Student: A tryptophan sits in a loop at this site on a Glycomyces anti-anti-sigma factor. The target sequence is: MTADPTIGIWPLRIEECECHRDGLTVSGEIDLNGHDEWEHALRLATGRSAAVHLHLAELRFIDVRGVTLLVNIADGLSDGKRIVVHEAPPGLQRVMKVLWPEAGTAIAIEGER

The starting antibody Fv, numbered sequentially along each chain, is: VH: QVQLQQSGAEVKKPGSSVKVSCKASGGSESYYAISWVRQAPGQGLEWMGGIQLYSGNTNYAQKFQGRVTITADESTSTAYMELSSLRSEDTAVYYCAQHAHGTTAALYWGKGTLVTVSS VL: SYVLTQPPSASGTPGQRVAISCSGSNSNIGFNTAHWYQQLPGAAPKLLIYSNNKRPSGVPDRFSGSNSGTSASLAISRLQSEDEADYYCAAVSYRERVLVFGGGTKVTVL

Computed backbone of the complex, before any changes:
């Protein structure tokens, strides 16, 4: 990876990943400044693909509303669709367990940092 | 309600520089960044660059890389745009615009500063 | 050419519906939200629609926004003479690390 700064005037960066069609690489922070962009990207990707890969290695922070958006979108997916999370930040699973203890059949965590 | 007050119109010679100020008032925590957008007579809107107020981080449009410098003074709630090596095609109205929390949109706009470049 | 493409003009009579397209790509409207600005003659731009379809306070509900794939659309229903203005779409392009504007659409009310 070239030295591409995640720091700019927009604290959240979401790009199509090179490894999967409609997979996402997410960098920076998901907070009140990023919720609309986070929701938009998730809905687009899940609307286009049966399996959406989220690469969260560069995600430094995600708030409760950001996790809630992810879980709610996943819960709304039709049978057979899923979201695969790579390199999940440490707090992500904890928030999911607290808020959605019965959720997660549509979300697969395939790596934690 | 946030108001953006820009510095007054300027007349400049080719080759010189101009520095336009943009002061935010109204005491709002609803914004995080300032953009500079210009509009030449009869033309569309052209984003020049912006600055995130909390970090001082900047982004510039490639067209203006090397000629534009955007800074901010958080203590006075003032942003500045300096454009160097002015040419006649830099004659335009220069707007500052404040980005709201929760979106990348520019919610509040200054009234604009006319910069005229002529010999 | 512009990254975001708008028709240069559109027109209608009072009471009609006018729609303005904005065509982009995955690097901007596809994975980023679209915004719309209205610029009345002689005035600064004003935010009209943000985050695809949200209206700021004070914007009449006859203005609406929508997205499909890599395109956005602004619709003006019940067109009024005061809607005669230039309209610009905008989005972030993270590949280029810029905010991009469309070329603008002049709406004429006949």
């Amino acid at each position: 990876m070239t030295a591409d700064p995640t720091i700019g005037i927009w604290p959240l960066r979401i790009e199509e990943c090179e490894c999967h069609r409609d997979g996402l690489t997410v960098s920076g922070e998901i907070d009140l400044n990023g919720h609309d962009e986070w929701e938009h990207a998730l809905r687009l990707a899940t609307g286009r693909s049966a399996a959406v890969h989220l690469h969260l290695a560069e995600l430094r922070f995600i708030d409760v509303r950001g996790v809630t958006l992810l879980v709610n979108i996943a819960d709304g997916l039709s049978d057979g669709k899923r979201i695969v999370v790579h390199e999940a930040p440490p707090g992500l699973q904890r928030v999911m367990k607290v808020l959605w203890p019965e959720a997660g059949t549509a979300i697969a965590i395939e790596g934690e940092r | 309600q946030v108001q953006l007050q820009q510095s007054g119109a300027e007349v400049k010679k080719p080759g010189s520089s101009v520095k336009v100020s943009c002061k935010a008032s109204g005491g709002s925590e609803s914004y995080y960044a300032i953009s500079w957008v210009r509009q030449a007579p009869g033309q569309g809107l052209e984003w020049m660059g912006g600055i995130q107020l909390y970090s001082g981080n900047t982004n510039y449009a490639q067209k203006f890389q090397g000629r534009v410098t955007i800074t901010a003074d958080e203590s006075t709630s003032t942003a500045y745009m300096e454009l160097s090596s002015l040419r006649s095609e830099d004659t335009a109205v220069y707007y500052c615009a404040q980005h709201a929390h929760g979106t990348t949109a520019a919610l509040y706009w200054g009234k604009g500063t006319l910069v005229t470049v002529s010999s | 050419s512009y990254v975001l493409t708008q028709p240069p003009s559109a027109s209608g009579t009072p009471g009609q519906r006018v729609a303005i397209s904005c065509s982009g790509s995955n690097s901007n409207i596809g994975f980023n939200t679209a915004h719309w600005y209205q610029q009345l003659p002689g005035a600064a731009p004003k935010l009209l629609i943000y985050s695809n379809n949200k209206r700021p306070s004070g914007v009449p509900d006859r203005f609406s926004g929508s997205n499909s794939g890599t395109s956005a659309s602004l619709a003006i229903s019940r067109l009024q003479s005061e809607d005669e203005a230039d309209y610009y779409c905008a989005a972030v392009s993270y590949r280029e690390r810029v905010l991009v504007f469309g070329g603008g659409t002049k709406v004429t009310v006949l």

How do they meet?

Tutor: That tryptophan, target Trp10, lies against heavy-chain Thr104 and light-chain Val92 and Leu99. The heavy chain also meets target Ile9 and Asn33, while the light chain covers the target helix bearing Asp36, Glu37 and His40. All structures and binding changes here are computed predictions, not measurements. Each mutant is compared with the parent, the best design so far.

Student: Is binding worse or better with heavy-chain Q52R?

Tutor: Far worse, by prediction. This CDR-H2 glutamine rests against target Ile9. A longer, charged arginine may suit that hydrophobic neighbour poorly, but the mutant has no reliable pose to confirm it.

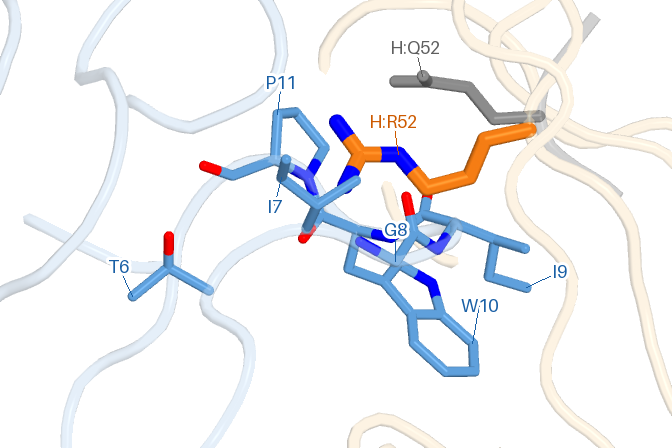
Heavy-chain Q52R overlaid on the parent's pose near target Ile9 and Trp10, with the old side chain gray, the new one orange and target residues blue. Dashes in these pictures mark polar contacts in a single prediction; only those that persist from model to model count as bonds in the text.

Student: Would you tag light-chain T33Y as better, worse or a tie?

Tutor: Worse, as modelled. The CDR-L1 threonine fits against target Glu37 and His40, hydrogen bonding to the glutamate through both backbone and side chain. Tyrosine is probably too bulky for that arrangement, though its placement is uncertain.

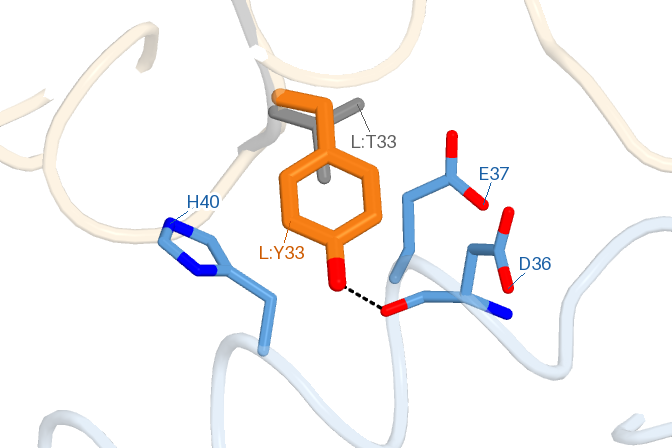
Light-chain T33Y beside target Asp36, Glu37 and His40.

Student: Is light-chain R97Q deleterious to binding?

Tutor: No, it is predicted to be advantageous. The CDR-L3 arginine leans on target Pro5, whereas glutamine lies against target Trp10 and Arg13 and adds a backbone hydrogen bond with the tryptophan. A neutral side chain plausibly approaches the target's arginine more easily. This mutant becomes the parent.

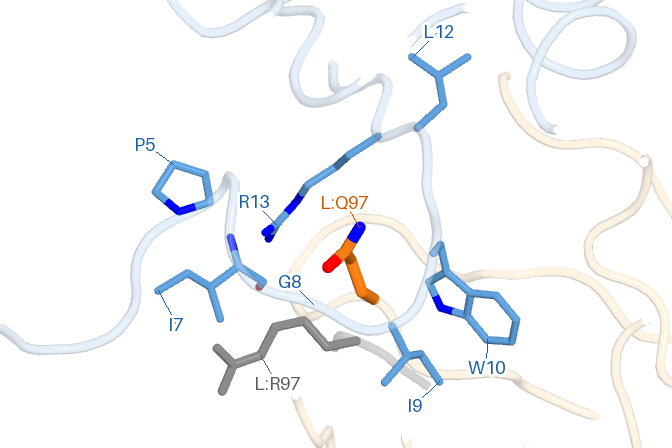
Light-chain R97Q with target Pro5, Trp10 and Arg13.

Student: Does heavy-chain G102I retain, exceed or fall short of the parent's binding?

Tutor: It falls far short in the prediction. The CDR-H3 glycine's backbone hydrogen bonds to target Asn33. Branched isoleucine might crowd or distort the loop, but no dependable pose emerges.

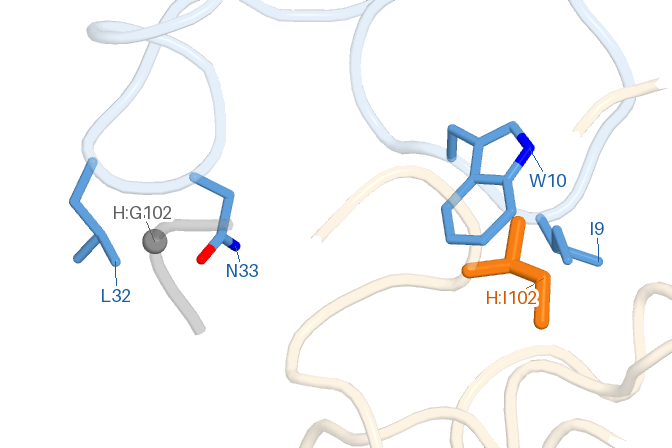
Heavy-chain G102I overlaid on the parent's pose near target Leu32 and Asn33.

Student: Does light-chain G30R reduce binding?

Tutor: No, it increases predicted binding. Arginine keeps this CDR-L1 glycine's backbone hydrogen bond to target His40 and adds salt bridges to target Glu16 and Asp22, despite the like charge of target Arg48 nearby. Light-chain Tyr94 gains a hydrogen bond to target Glu37, while light-chain Asn26 loses its bonds to target Glu16 and Arg48. The replacement is carried forward.

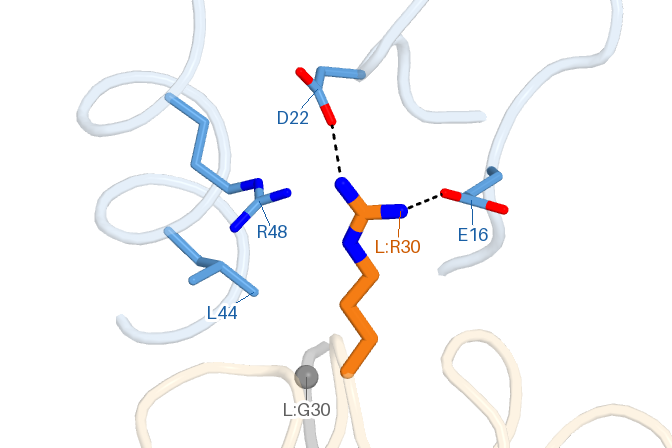
Light-chain G30R among target Glu16, Asp22, Leu44 and Arg48.

Student: Is binding better or worse with heavy-chain Y32L?

Tutor: It is expected to be worse. In the parent, this CDR-H1 tyrosine hydrogen bonds to target Trp10 and presses against it and target Asn33. Leucine, lacking both ring and hydroxyl, only grazes the asparagine. Heavy-chain Gly102 also trades its bond to target Asn33 for one to target Leu32.

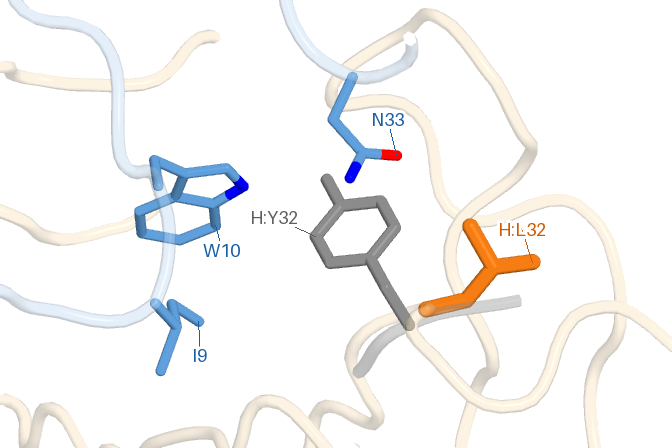
Heavy-chain Y32L near target Ile9, Trp10 and Asn33.

Student: Better, worse or tie for light-chain R30P?

Tutor: A predicted tie, so arginine stays. Proline gives up the salt bridges and the bond to target His40, while light-chain Phe31 gains contact with target Ala45. Those bridges therefore seem dispensable. Perhaps both arginine and proline help by making the loop less flexible than glycine does.

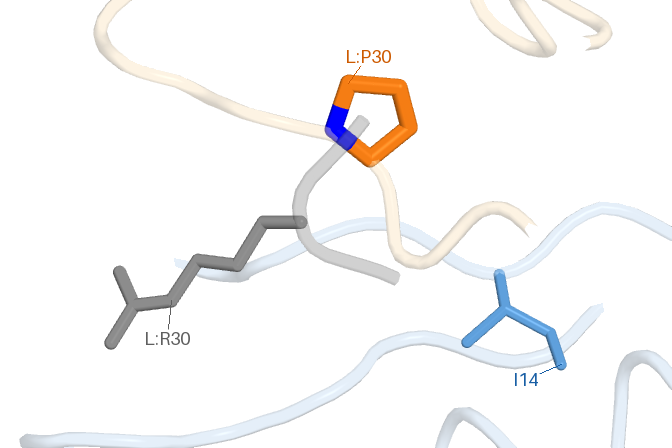
Light-chain R30P near target Ile14, with the parent overlaid on the mutant's pose.

Student: Is heavy-chain G50D deleterious?

Tutor: Yes, severely so in the prediction. This CDR-H2 glycine just brushes target Ile9, and aspartate adds little contact. Heavy-chain Tyr32 and Trp47 lose interactions with target Trp10, and heavy-chain Asn59 loses its bond to target Ile9's backbone. A carboxylate probably fits badly in these hydrophobic surroundings.

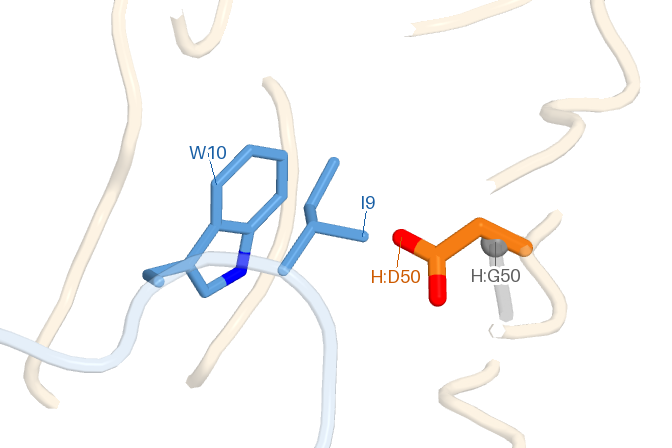
Heavy-chain G50D beside target Ile9 and Trp10.

Student: Does light-chain F31R match, exceed or fall short of the parent?

Tutor: Its computed binding falls short. The CDR-L1 phenylalanine nestles against target Glu16, Leu24, Ala41 and Leu44. Arginine makes only glancing contacts, suggesting that this largely nonpolar patch prefers a hydrophobic ring even with an acid nearby.

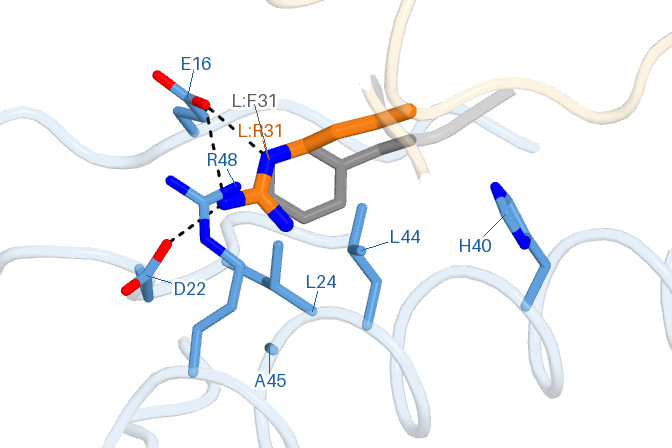
Light-chain F31R among target Glu16, Leu24, His40 and Leu44.

Student: Does heavy-chain H99K reduce binding?

Tutor: Yes, predicted binding drops sharply. The CDR-H3 histidine skims target Trp10, and lysine skims target Asn33 instead. The damage looks indirect: heavy-chain Tyr32 loses its hold on both, so histidine may help position that tyrosine.

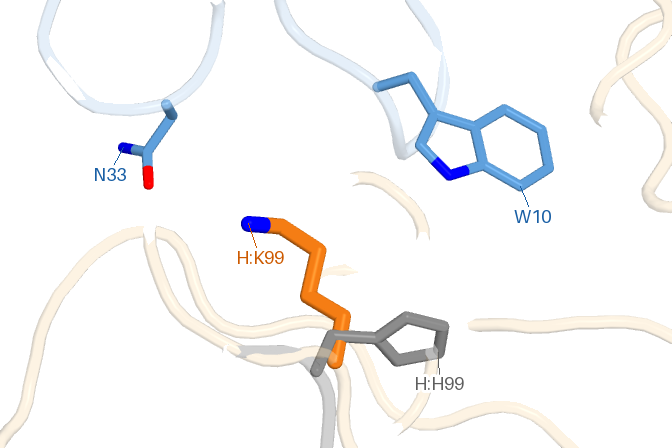
Heavy-chain H99K with target Trp10 and Asn33.

Student: Is binding worse or better with light-chain N32S?

Tutor: Better, as modelled. Both residues bond to target His40 through the CDR-L1 backbone, so the direct contact doesn't explain it. Elsewhere, light-chain Tyr94 reaches target Ile14 and light-chain Arg95 pairs with target Glu15, while light-chain Arg30 loses its bridge to target Asp22. The smaller serine may let neighbouring loops settle differently. This is the new parent.

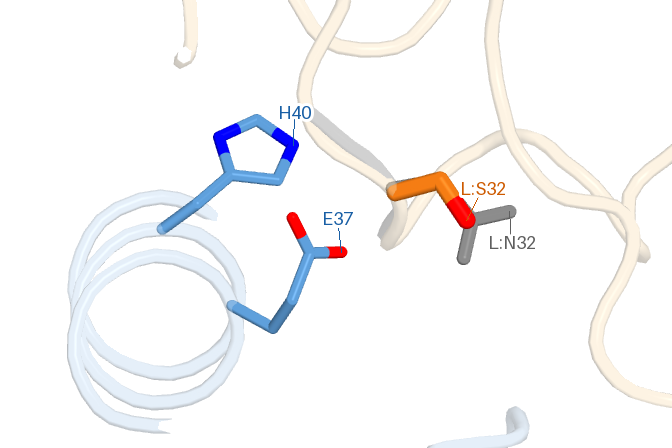
Light-chain N32S beside target Glu37 and His40.

Student: Which tag fits heavy-chain G102N: better, worse or tie?

Tutor: A tie, by prediction, and glycine stays. The backbone bond to target Asn33 gives way to one with target Leu32's backbone. Glycine is thus not essential, and isoleucine's trouble may lie in its shape or hydrophobicity.

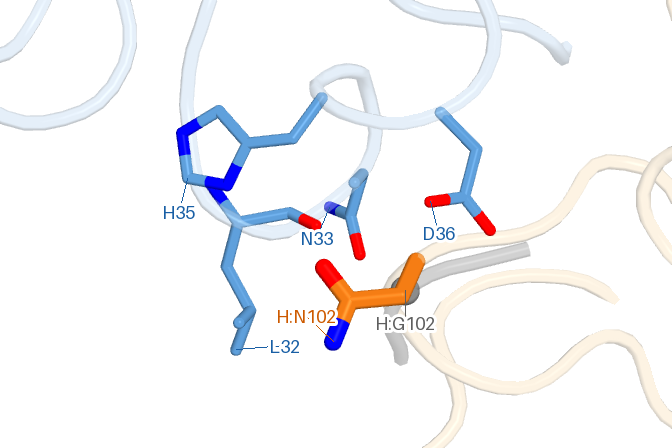
Heavy-chain G102N near target Leu32, Asn33, His35 and Asp36.

Student: Is light-chain Y94L deleterious?

Tutor: No, it is computed to be advantageous. Leucine keeps this CDR-L3 position against target Arg13, Ile14 and Glu37, but loses tyrosine's contact with target Leu12 and hydrogen bond to the glutamate. Heavy-chain Thr104 now bonds to that glutamate, light-chain Ser27 to target Glu16, and light-chain Arg95's backbone to target Arg13. The smaller side chain may permit a better overall fit, despite some lost heavy-chain contacts. The replacement is kept.

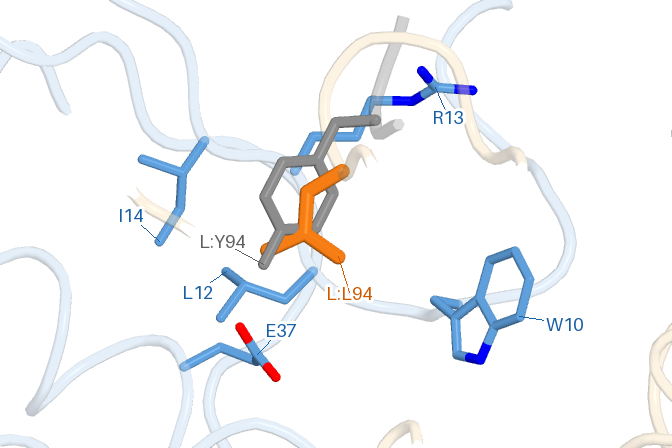
Light-chain Y94L among target Leu12, Arg13, Ile14 and Glu37.

Student: Does heavy-chain A33L retain, exceed or fall short of the parent's binding?

Tutor: It is predicted to fall short. The CDR-H1 alanine hardly reaches target Ile9, whereas leucine presses on both it and target Trp10. However, heavy-chain Tyr32 loses its packing and hydrogen bond with that tryptophan, so the new contact apparently displaces a more valuable one.

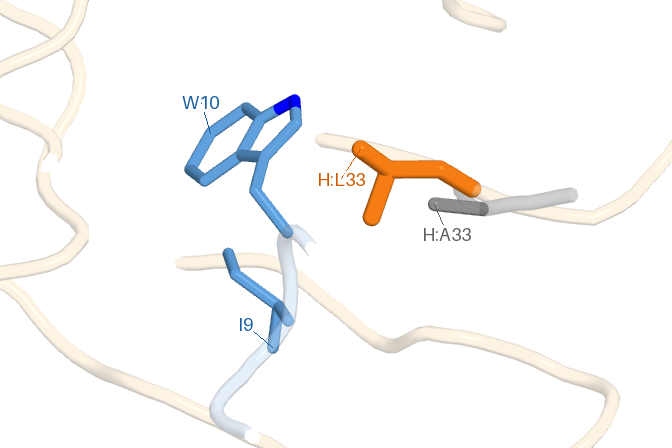
Heavy-chain A33L beside target Ile9 and Trp10.

Student: Does heavy-chain I51W reduce binding?

Tutor: No, modelled binding holds. Either residue at this CDR-H2 position has only marginal contact with target Ile9, so the added bulk probably lies outside the interface. Isoleucine stays.

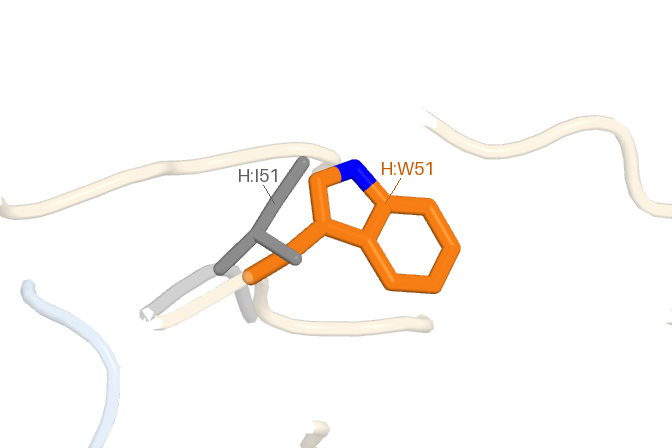
Heavy-chain I51W, with no target residue close enough to be drawn.

Student: Is binding worse or better with light-chain S27G?

Tutor: Neither; predicted binding is about the same. Glycine loses the CDR-L1 serine's hydrogen bond to target Glu16, which apparently contributes little, perhaps because water competes for it. The parent stands.

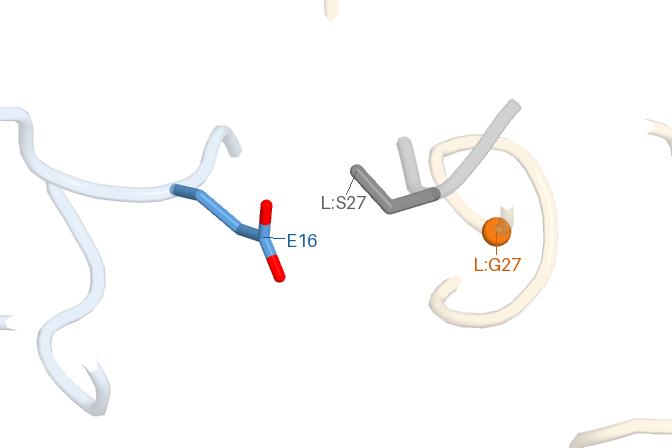
Light-chain S27G near target Glu16.

Student: Which design comes out best overall?

Tutor: The one with light-chain G30R/N32S/Y94L/R97Q and the original heavy chain. It is predicted to bind far better than the start, with a confidently modelled interface. Its sequence is: VH: QVQLQQSGAEVKKPGSSVKVSCKASGGSESYYAISWVRQAPGQGLEWMGGIQLYSGNTNYAQKFQGRVTITADESTSTAYMELSSLRSEDTAVYYCAQHAHGTTAALYWGKGTLVTVSS VL: SYVLTQPPSASGTPGQRVAISCSGSNSNIRFSTAHWYQQLPGAAPKLLIYSNNKRPSGVPDRFSGSNSGTSASLAISRLQSEDEADYYCAAVSLREQVLVFGGGTKVTVL

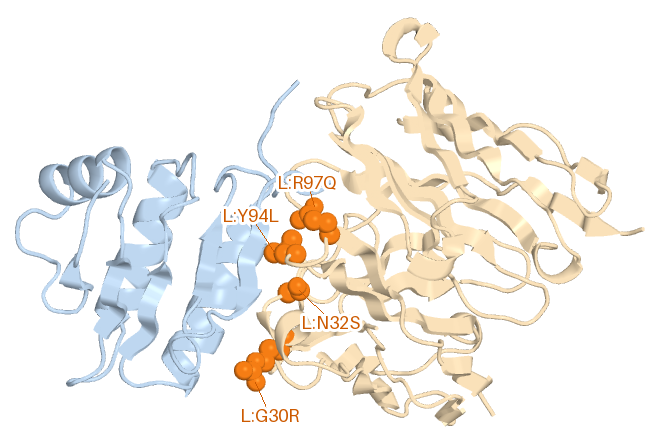
The final complex, with the target pale blue, the binder pale orange and the side chains of light-chain G30R/N32S/Y94L/R97Q as orange spheres.

Student: What does this target want from a binder?

Tutor: The predictions favor a snug surround for target Ile9 and Trp10, with an aromatic, hydrogen-bonding side chain at heavy-chain Tyr32 and a neutral amide at light-chain Gln97. Nearby, they favor keeping heavy-chain Ala33 and Gly50 small and retaining heavy-chain Gln52 and His99. Along the target helix, they favor hydrophobic light-chain Phe31 and compact, polar light-chain Ser32 and Thr33, with aliphatic light-chain Leu94 against the adjoining strand.

Light-chain position 30 takes arginine or proline about equally well, and heavy-chain position 102 accepts glycine or asparagine but not isoleucine. The changes to avoid are new heavy-chain charges around the target's tryptophan loop, charge in place of light-chain Phe31, and bulk that disturbs a neighbour's contacts.